Fifteen Substitutions in an Antibody Against a DUF1844 Domain Protein

The target is a DUF1844 domain-containing protein from a Vulcanimicrobiota bacterium, and the chain shown may be one domain of it. The binder is an antibody Fv made of a heavy chain (HC) and a light chain (LC). Every structure and every outcome described here comes from computation, not from an experiment. Residues are numbered sequentially along each chain.

Target sequence: MPTVDRMLLEIITTLMLSAHAYLGESPERAADPPSAEIAIDVASVAFERVKERLSSDERLALVQMLTDIRLLYVRKRDA

Starting design: VH: EVQLVESGGGLVQPGGSLRLSCAASGYTFSYYRMHWVRQAPGKGLEWVGYNFLEAGFINYNEKFKGRFTISSDKSKNTAYLQMNSLRAEDTAVYYCSRGSSFPPLDYWGQGTLVTVSS VL: DIQMTQSPSSLSASVGDRVTITCRASQAIYKYLAWYQQKPGKAPKLLIYSAFFLQTGVPSRFSGSGSGTDFTLTISSLQPEDFATYYCQEYFSIRYTFGQGTKVEIK

Folding the sequences together gives this model.
């Protein structure tokens, strides 16, 4: 049975992939920036709740991934 | 259009130093990682490291730590790879490639050859 | 560090064949897996990222699948221009590890 930490890590990564798709990066999904924002917001909250339990490498990787998706969101929203 | 152009390769003696440059255009430079990847003749791809200016991180393949230094000049949209204490096994084509999590390594330069030989 | 192991190391195939290449990560990388194609004397070219997303301009005969540790690149009908070396790469960790490559040759 996975721990809550492992479950939240899976949820965070899934939400970031979903946000990527909502930003028009999937051929099977129409762009929907408001849904991307929701996914990013929830992923951010989940990360804040779990980050001190992650390894330093995992924490750094998630910080960079969140930075990436936020920058993509701004670019797609403003385009 | 995204373009990456490496320069600075050449012949160098063992123990020498060389600085490679990667001039980038067509995108916001600081928003993407700039990676260095090398390929020795007849061998596979080997990741060297990256600089991610917006996140404030530089990371290296442990193999090169202490000998290679990655840096950037944002005002020139240029990334650099400083290579010191060069050895024959550092002979390779060196590529720069930009990346993010979405997608990784999506544009590559054509590479610059570094030959370390007496 | 995460290690990436490709299988097979090389294969021979004919035009029109269905080709399958696998890649295994030493620990979970979720869907953060990319596939690259490299022809001799050229820079690598991104084919697939997030395990299954086709990069813009890549023909639909290429597809990717997998999650966690086991991933597959499939070419549904091999074309002459597809004879190349293919690399997988994880990008979940901060140390971006490539697989050793799979060479696809003409039979």
């Amino acid at each position: 049975m996975p721990t809550v930490d492992r479950m939240l890590l899976e949820i965070i990564t899934t939400l970031m992939l979903s946000a990527h798709a909502y930003l028009g990066e999937s051929p099977e999904r129409a762009a929907d920036p408001p849904s991307a924002e929701i996914a990013i917001d929830v992923a951010s909250v989940a990360f804040e709740r779990v980050k001190e339990r992650l390894s330093s490498d995992e924490r750094l990787a998630l910080v960079q991934m969140l930075t990436d998706i936020r920058l993509l969101y701004v670019r797609k929203r403003d385009a | 259009e995204v373009q990456l152009v490496e320069s600075g390769g050449g012949l160098v003696q063992p123990g020498g130093s060389l600085r490679l440059s990667c001039a980038a255009s067509g995108y916001t430079f600081s928003y993407y990682r700039m990676h260095w990847v090398r390929q020795a003749p007849g061998k596979g791809l080997e990741w060297v490291g990256y600089n991610f200016l917006e996140a404030g991180f530089i990371n290296y393949n442990e193999k090169f730590k202490g000998r290679f230094t990655i840096s950037s000049d944002k005002s020139k949209n240029t990334a650099y790879l400083q290579m010191n204490s060069l050895r024959a096994e550092d002979t390779a084509v060196y590529y720069c490639s930009r990346g993010s999590s979405f997608p990784p390594l999506d544009y590559w330069g054509q590479g610059t050859l570094v030959t370390v030989s007496s | 560090d995460i290690q990436m192991t490709q299988s097979p190391s090389s294969l021979s195939a004919s035009v029109g064949d269905r080709v399958t290449i696998t890649c295994r990560a030493s620990q979970a990388i979720y869907k953060y897996l990319a596939w690259y194609q490299q022809k001799p004397g050229k820079a690598p070219k991104l084919l697939i990222y997030s395990a299954f997303f086709l990069q813009t301009g890549v023909p639909s005969r290429f597809s990717g699948s997998g999650s966690g540790t086991d991933f597959t690149l499939t070419i549904s009908s091999l074309q002459p221009e597809d004879f190349a070396t293919y690399y997988c790469q994880e990008y979940f960790s901060i140390r971006y590890t490539f697989g050793q490559g799979t060479k696809v040759e003409i039979k």

The starting design sits mainly on helical parts of the target, with residues from M16 to H20 and from D57 to L71 doing much of the work. On the HC side, R33 forms a salt bridge with target D68 and a hydrogen bond with Q64. S101 hydrogen-bonds to D68, partly through its backbone, while F102 packs among M16, H20 and I69. F52, E54 and F57 lie along the stretch from L60 to L71. On the LC side, Y30, K31 and Y32 cover E10, T13, L17 and M65. Y49 and F53 rest on H20, F92 sits on M65, I94 packs around D57, L60 and A61, and R95 forms a salt bridge with D57. The interface is therefore a greasy, largely aromatic surface with a few charged pairs. This design is the first baseline, and each round tries one substitution on the baseline of the moment.

Round 1 — LC F to L at position 53, binder against the target: a large predicted regression from the baseline. F53, in CDR-L2, packs on target H20 and S26. With leucine the model no longer settles on a reliable placement, so there are no new contacts to compare. Leucine is still greasy but lacks the flat aromatic ring, which may be what suits H20. The baseline keeps F53.

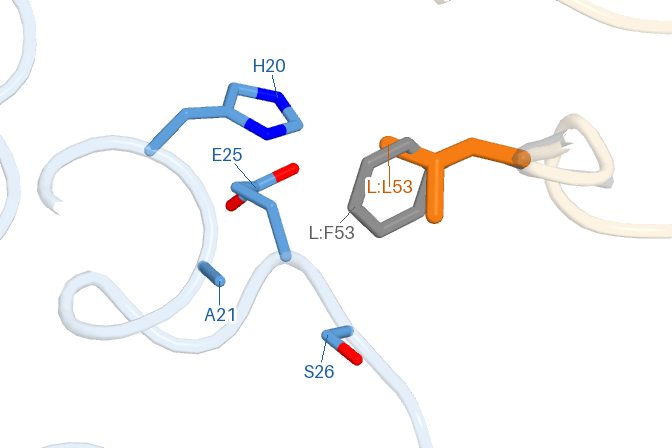
LC F to L at position 53 in close-up, with the old side chain gray, the new one orange and target residues H20, A21, E25 and S26 blue; the variant is laid onto the earlier design's pose. In every panel, a dashed line is a polar contact in that particular model; the description keeps to bonds found in a majority of the models.

Owing to HC S to N at position 101, round 2, the complex is predicted to weaken, again by a wide margin. S101 is in CDR-H3, where it packs on target M65 and D68 and hydrogen-bonds to D68. The asparagine version gives no dependable pose. Asparagine can also hydrogen-bond, so the likelier problem is its extra bulk. S101 stays in the baseline.

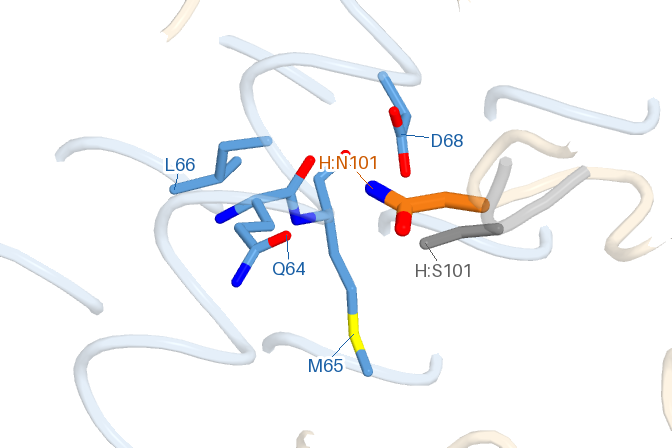
HC S to N at position 101, laid onto the earlier design's pose, with target residues Q64, M65, L66 and D68.

Looking at LC F to A at position 92, round 3, the predicted binding verdict is strongly unfavorable. F92 belongs to CDR-L3 and packs on target M65. Alanine leaves only a small stub there, and the predicted placement becomes unreliable. The loss of nonpolar surface against M65 is a reasonable explanation. The baseline is unchanged.

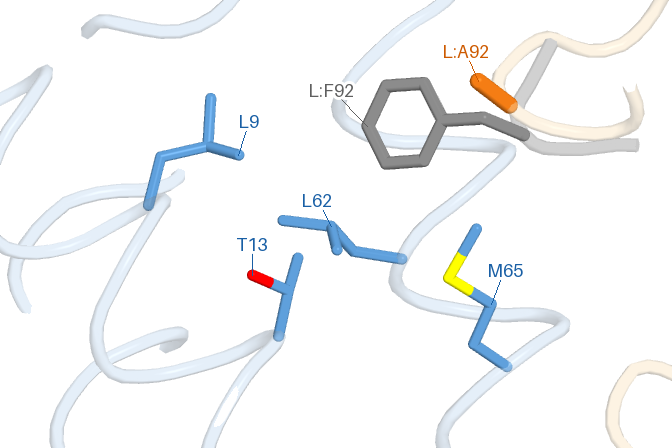
LC F to A at position 92, laid onto the earlier design's pose, with target residues L9, T13, L62 and M65.

Round 4 — LC F to M at position 92, binder against the target: a marked regression from the baseline, as modelled. Methionine restores much of the greasy bulk that alanine lacks, yet the model still finds no trustworthy pose. Hydrophobic character alone therefore seems insufficient opposite M65, and the aromatic ring may matter. F92 remains.

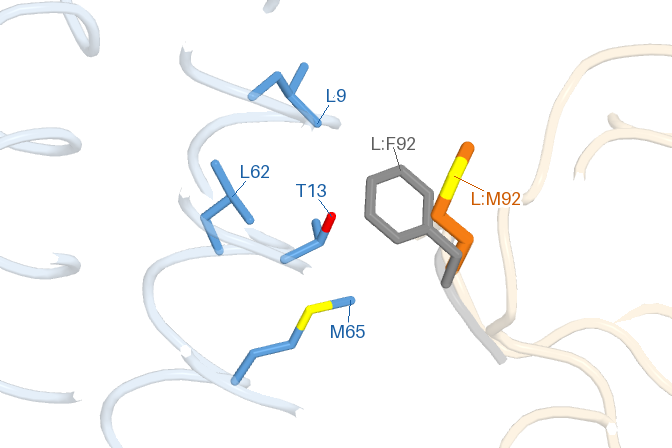
LC F to M at position 92, laid onto the earlier design's pose, with target residues L9, T13, L62 and M65.

Owing to LC F to Y at position 92, round 5, the complex is expected to weaken greatly. Tyrosine keeps the ring and adds a hydroxyl, and once more the placement cannot be trusted. Since the ring is still present, the added polar group is the natural suspect in surroundings that include L9, L62 and M65. The baseline keeps its phenylalanine.

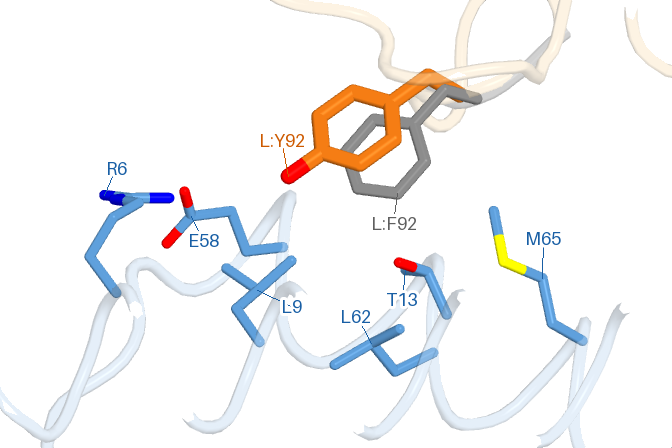
LC F to Y at position 92, laid onto the earlier design's pose, with target residues R6, L9, T13, E58, L62 and M65.

Looking at HC N to D at position 59, round 6, the computed binding verdict is heavily unfavorable. N59, in CDR-H2, makes only slight contact with target L60 and Q64. Aspartate is nearly the same size but carries a negative charge, and the model loses confidence in the pose. The charge, next to a greasy residue like L60, is the plausible cause, though such a light contact doesn't fully explain so large a drop. N59 stays.

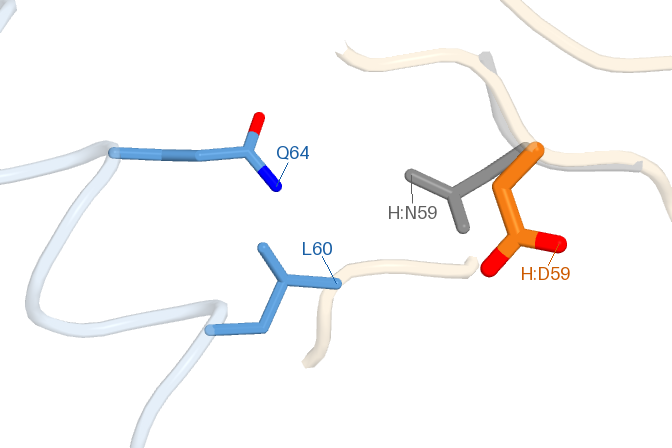
HC N to D at position 59, laid onto the earlier design's pose, with target residues L60 and Q64.

Round 7 — LC I to T at position 94, binder against the target: a large regression from the baseline is predicted. I94, in CDR-L3, packs on target D57, L60 and A61. Threonine is also branched but swaps greasy surface for a hydroxyl, and no reliable pose emerges. That polarity probably sits poorly against L60 and A61. The baseline carries on with I94.

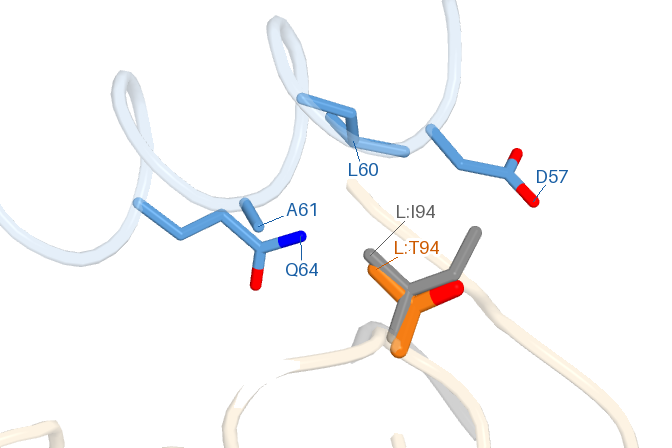
LC I to T at position 94, laid onto the earlier design's pose, with target residues D57, L60, A61 and Q64.

Owing to HC S to H at position 101, round 8, the complex is predicted to weaken substantially. This is the serine that hydrogen-bonds to target D68 and packs on M65. Histidine might have been expected to get along with an acidic neighbor, but the modelled placement is not dependable. As with asparagine, size is the simplest explanation. S101 is retained.

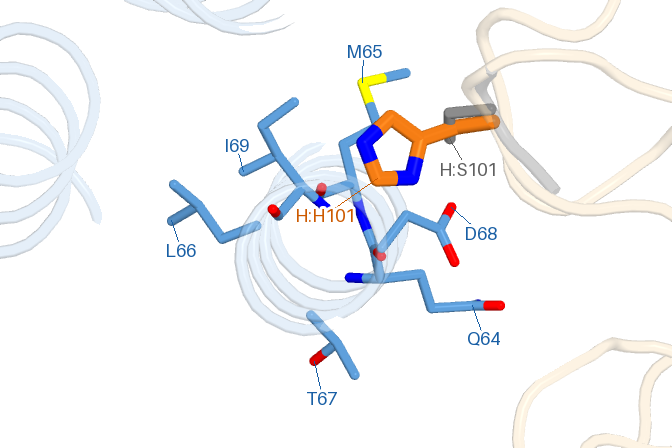
HC S to H at position 101, laid onto the earlier design's pose, with target residues Q64, M65, L66, T67, D68 and I69.

Looking at LC Y to F at position 32, round 9, the predicted binding verdict is favorable, and by a large margin. Y32, in CDR-L1, packs on target T13 and M65, and F32 keeps both contacts. Elsewhere, LC Y49 gains a hydrogen bond to target H20. The substitution removes only a hydroxyl, so the likely benefit is one less polar group on a largely greasy patch. F32 is carried forward, and this design becomes the new baseline.

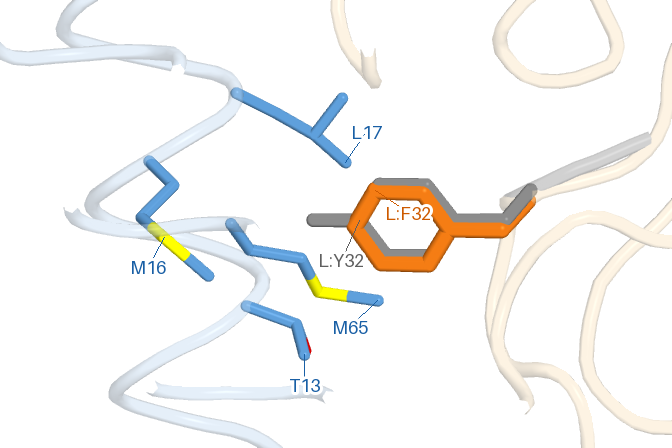
LC Y to F at position 32, with target residues T13, M16, L17 and M65.

Round 10 — HC S to W at position 101, binder against the target: a steep predicted regression from the new baseline. Here the model does give a pose, but a shifted one. W101 packs on target Q64, M65 and D68 and keeps the backbone hydrogen bond to D68, while serine's other hydrogen bond to D68 is gone. HC Y50 also stops packing on Q64, and HC F52 lets go of both Q64 and D68. The large side chain gains surface of its own but seems to push its neighbors out of place. The baseline keeps S101.

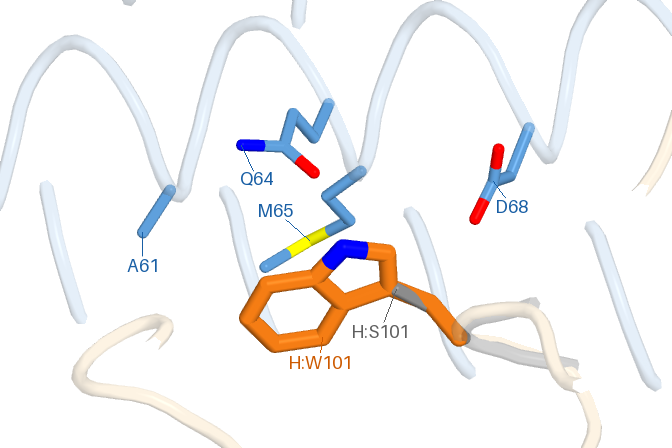
HC S to W at position 101, with target residues A61, Q64, M65 and D68.

Owing to LC I to V at position 94, round 11, the complex is predicted to hold much as before, with no clear difference from the baseline. V94 still packs on target L60 and A61 but loses I94's contact with D57, and HC A55 picks up packing on T67. Valine is slightly smaller yet still branched and nonpolar, which probably explains why little changes. The baseline keeps I94.

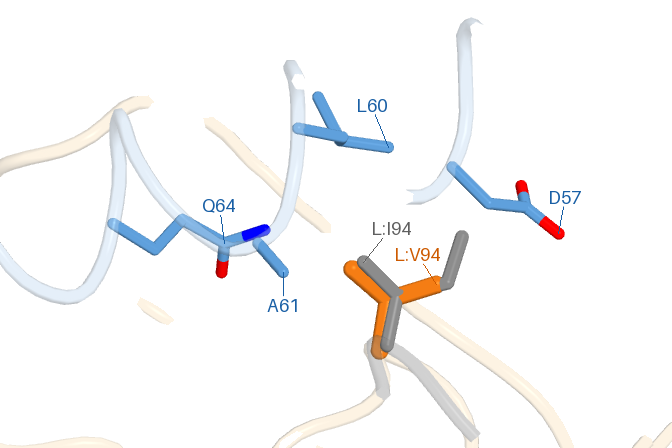
LC I to V at position 94, with target residues D57, L60, A61 and Q64.

Looking at LC F to I at position 92, round 12, the modelled binding verdict is strongly unfavorable. F92 packs on target M65, whereas I92 only grazes A61 and M65. The effect spreads: LC Y49 loses its hydrogen bond to H20, LC F53 its packing on H20, and LC I94 its contact with D57. Isoleucine is greasy but not aromatic, and it appears unable to fill the space the ring occupied. F92 remains in the baseline.

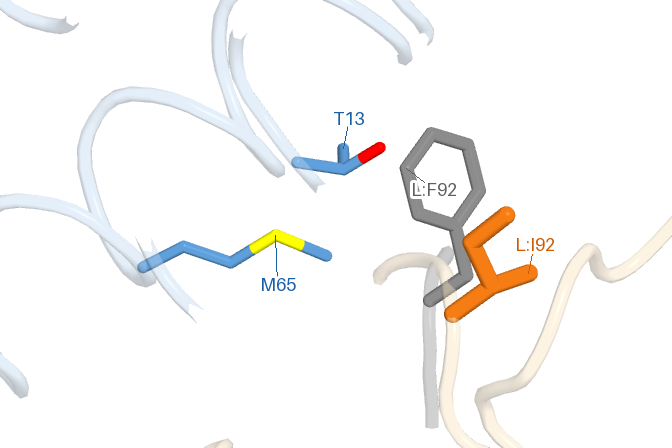
LC F to I at position 92, with target residues T13 and M65.

Round 13 — HC E to H at position 54, binder against the target: a large regression from the baseline, by prediction. E54, in CDR-H2, packs on target L71. The histidine version yields no reliable pose. Histidine gives up glutamate's negative charge, which may matter, but a single packing contact with L71 does not account for the size of the fall. E54 stays.

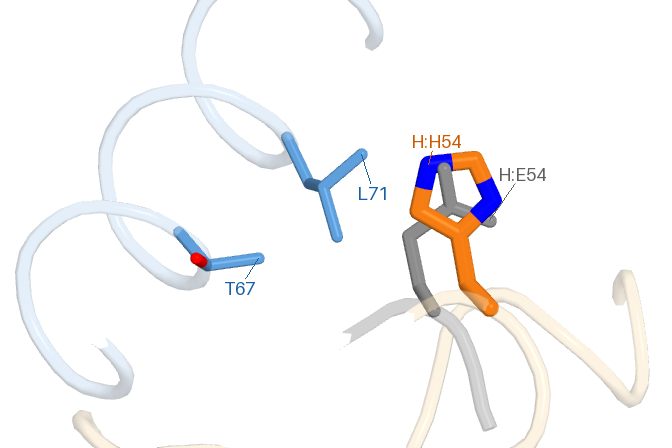
HC E to H at position 54, laid onto the earlier design's pose, with target residues T67 and L71.

Owing to HC P to R at position 103, round 14, the complex is predicted to strengthen, a clear gain over the baseline. P103, in CDR-H3, has no steady contact with the target, while the side chain of R103 hydrogen-bonds to the backbone of target E25. Other contacts rearrange as well. HC E54 forms a salt bridge with R75, HC Y31 moves its packing from L71 to R75, and HC F57 gains T67. In exchange, HC Y32 loses a hydrogen bond to R75 and HC Y50 its packing on Q64. A long, polar side chain probably helps by reaching a part of the target that proline left alone. R103 is carried forward alongside LC F32 as the new baseline.

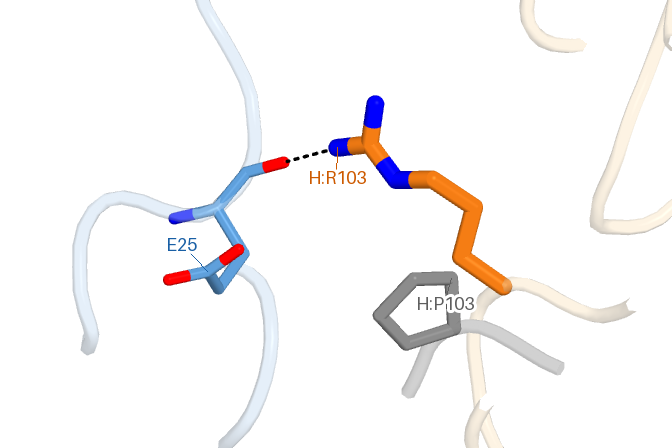
HC P to R at position 103, with target residue E25.

Looking at LC F to L at position 32, round 15, the predicted binding verdict is neutral, about level with the baseline. F32 packs on target T13, L17 and M65. L32 keeps L17 and M65 but drops T13, and LC K31 loses its packing on L17. Leucine is also nonpolar, which is probably why the cost of these losses is small. The baseline keeps F32.

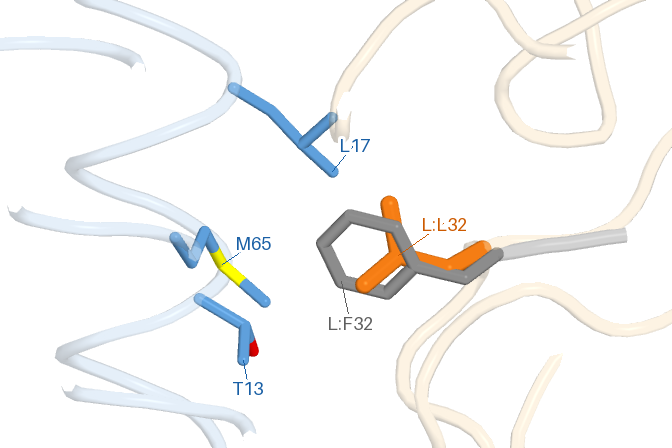
LC F to L at position 32, with target residues T13, L17 and M65.

The best design overall is therefore the baseline from round 14. It differs from the starting design at two positions, LC Y to F at 32 and HC P to R at 103, and is predicted to be far better than the start, with an interface modelled confidently.

Final design: VH: EVQLVESGGGLVQPGGSLRLSCAASGYTFSYYRMHWVRQAPGKGLEWVGYNFLEAGFINYNEKFKGRFTISSDKSKNTAYLQMNSLRAEDTAVYYCSRGSSFRPLDYWGQGTLVTVSS VL: DIQMTQSPSSLSASVGDRVTITCRASQAIYKFLAWYQQKPGKAPKLLIYSAFFLQTGVPSRFSGSGSGTDFTLTISSLQPEDFATYYCQEYFSIRYTFGQGTKVEIK

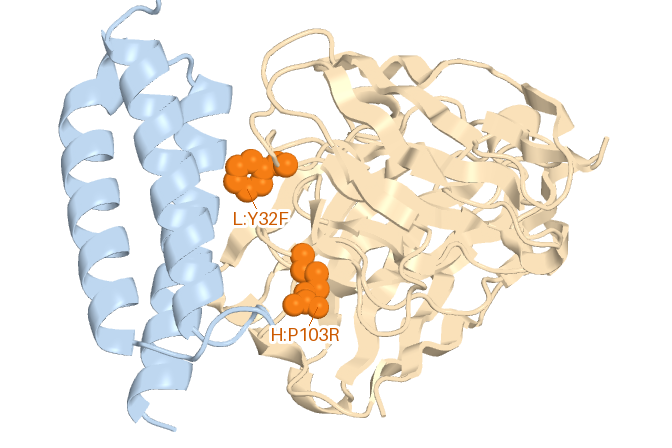
The whole final complex, with the target pale blue, the binder pale orange and the side chains that differ from the start shown as orange spheres.

What the predictions favor on this target is a greasy center held in place by a few well-placed polar and charged contacts. LC 92, against M65 and, in the final model, L62, is the most demanding position tested. It wants phenylalanine: alanine, methionine and isoleucine lack the ring, tyrosine adds a hydroxyl, and all four are predicted to be much worse. LC 94, against L60 and A61, wants a branched, nonpolar side chain. Isoleucine and valine are about equal there, while threonine is strongly disfavored. LC 32, near T13, L17 and M65, also wants a nonpolar side chain, but it need not be aromatic, since leucine does about as well as phenylalanine and tyrosine trails well behind.

HC 101 wants to stay small. Serine fits beside M65 and hydrogen-bonds to D68, and asparagine, histidine and tryptophan all fare much worse. HC 103 favors arginine over proline. The new hydrogen bond to E25 is a likely contributor, but nearby contacts change at the same time, so its own share is uncertain. One of those changes pairs HC E54 with R75, which gives a further reason to keep an acidic side chain at HC 54.

Some lessons rest on a single substitution and deserve more caution: phenylalanine over leucine at LC 53, and a neutral asparagine over aspartate at HC 59. The salt bridges from HC R33 to D68 and from LC R95 to D57, and the packing of HC F102 among M16, H20, M65 and I69, persist in the final model but were never varied. They are sensible to preserve, though their importance is untested. The things to avoid are polar groups added to the LC surface that faces L60, A61 and M65, bulk at HC 101, and a negative charge at HC 59.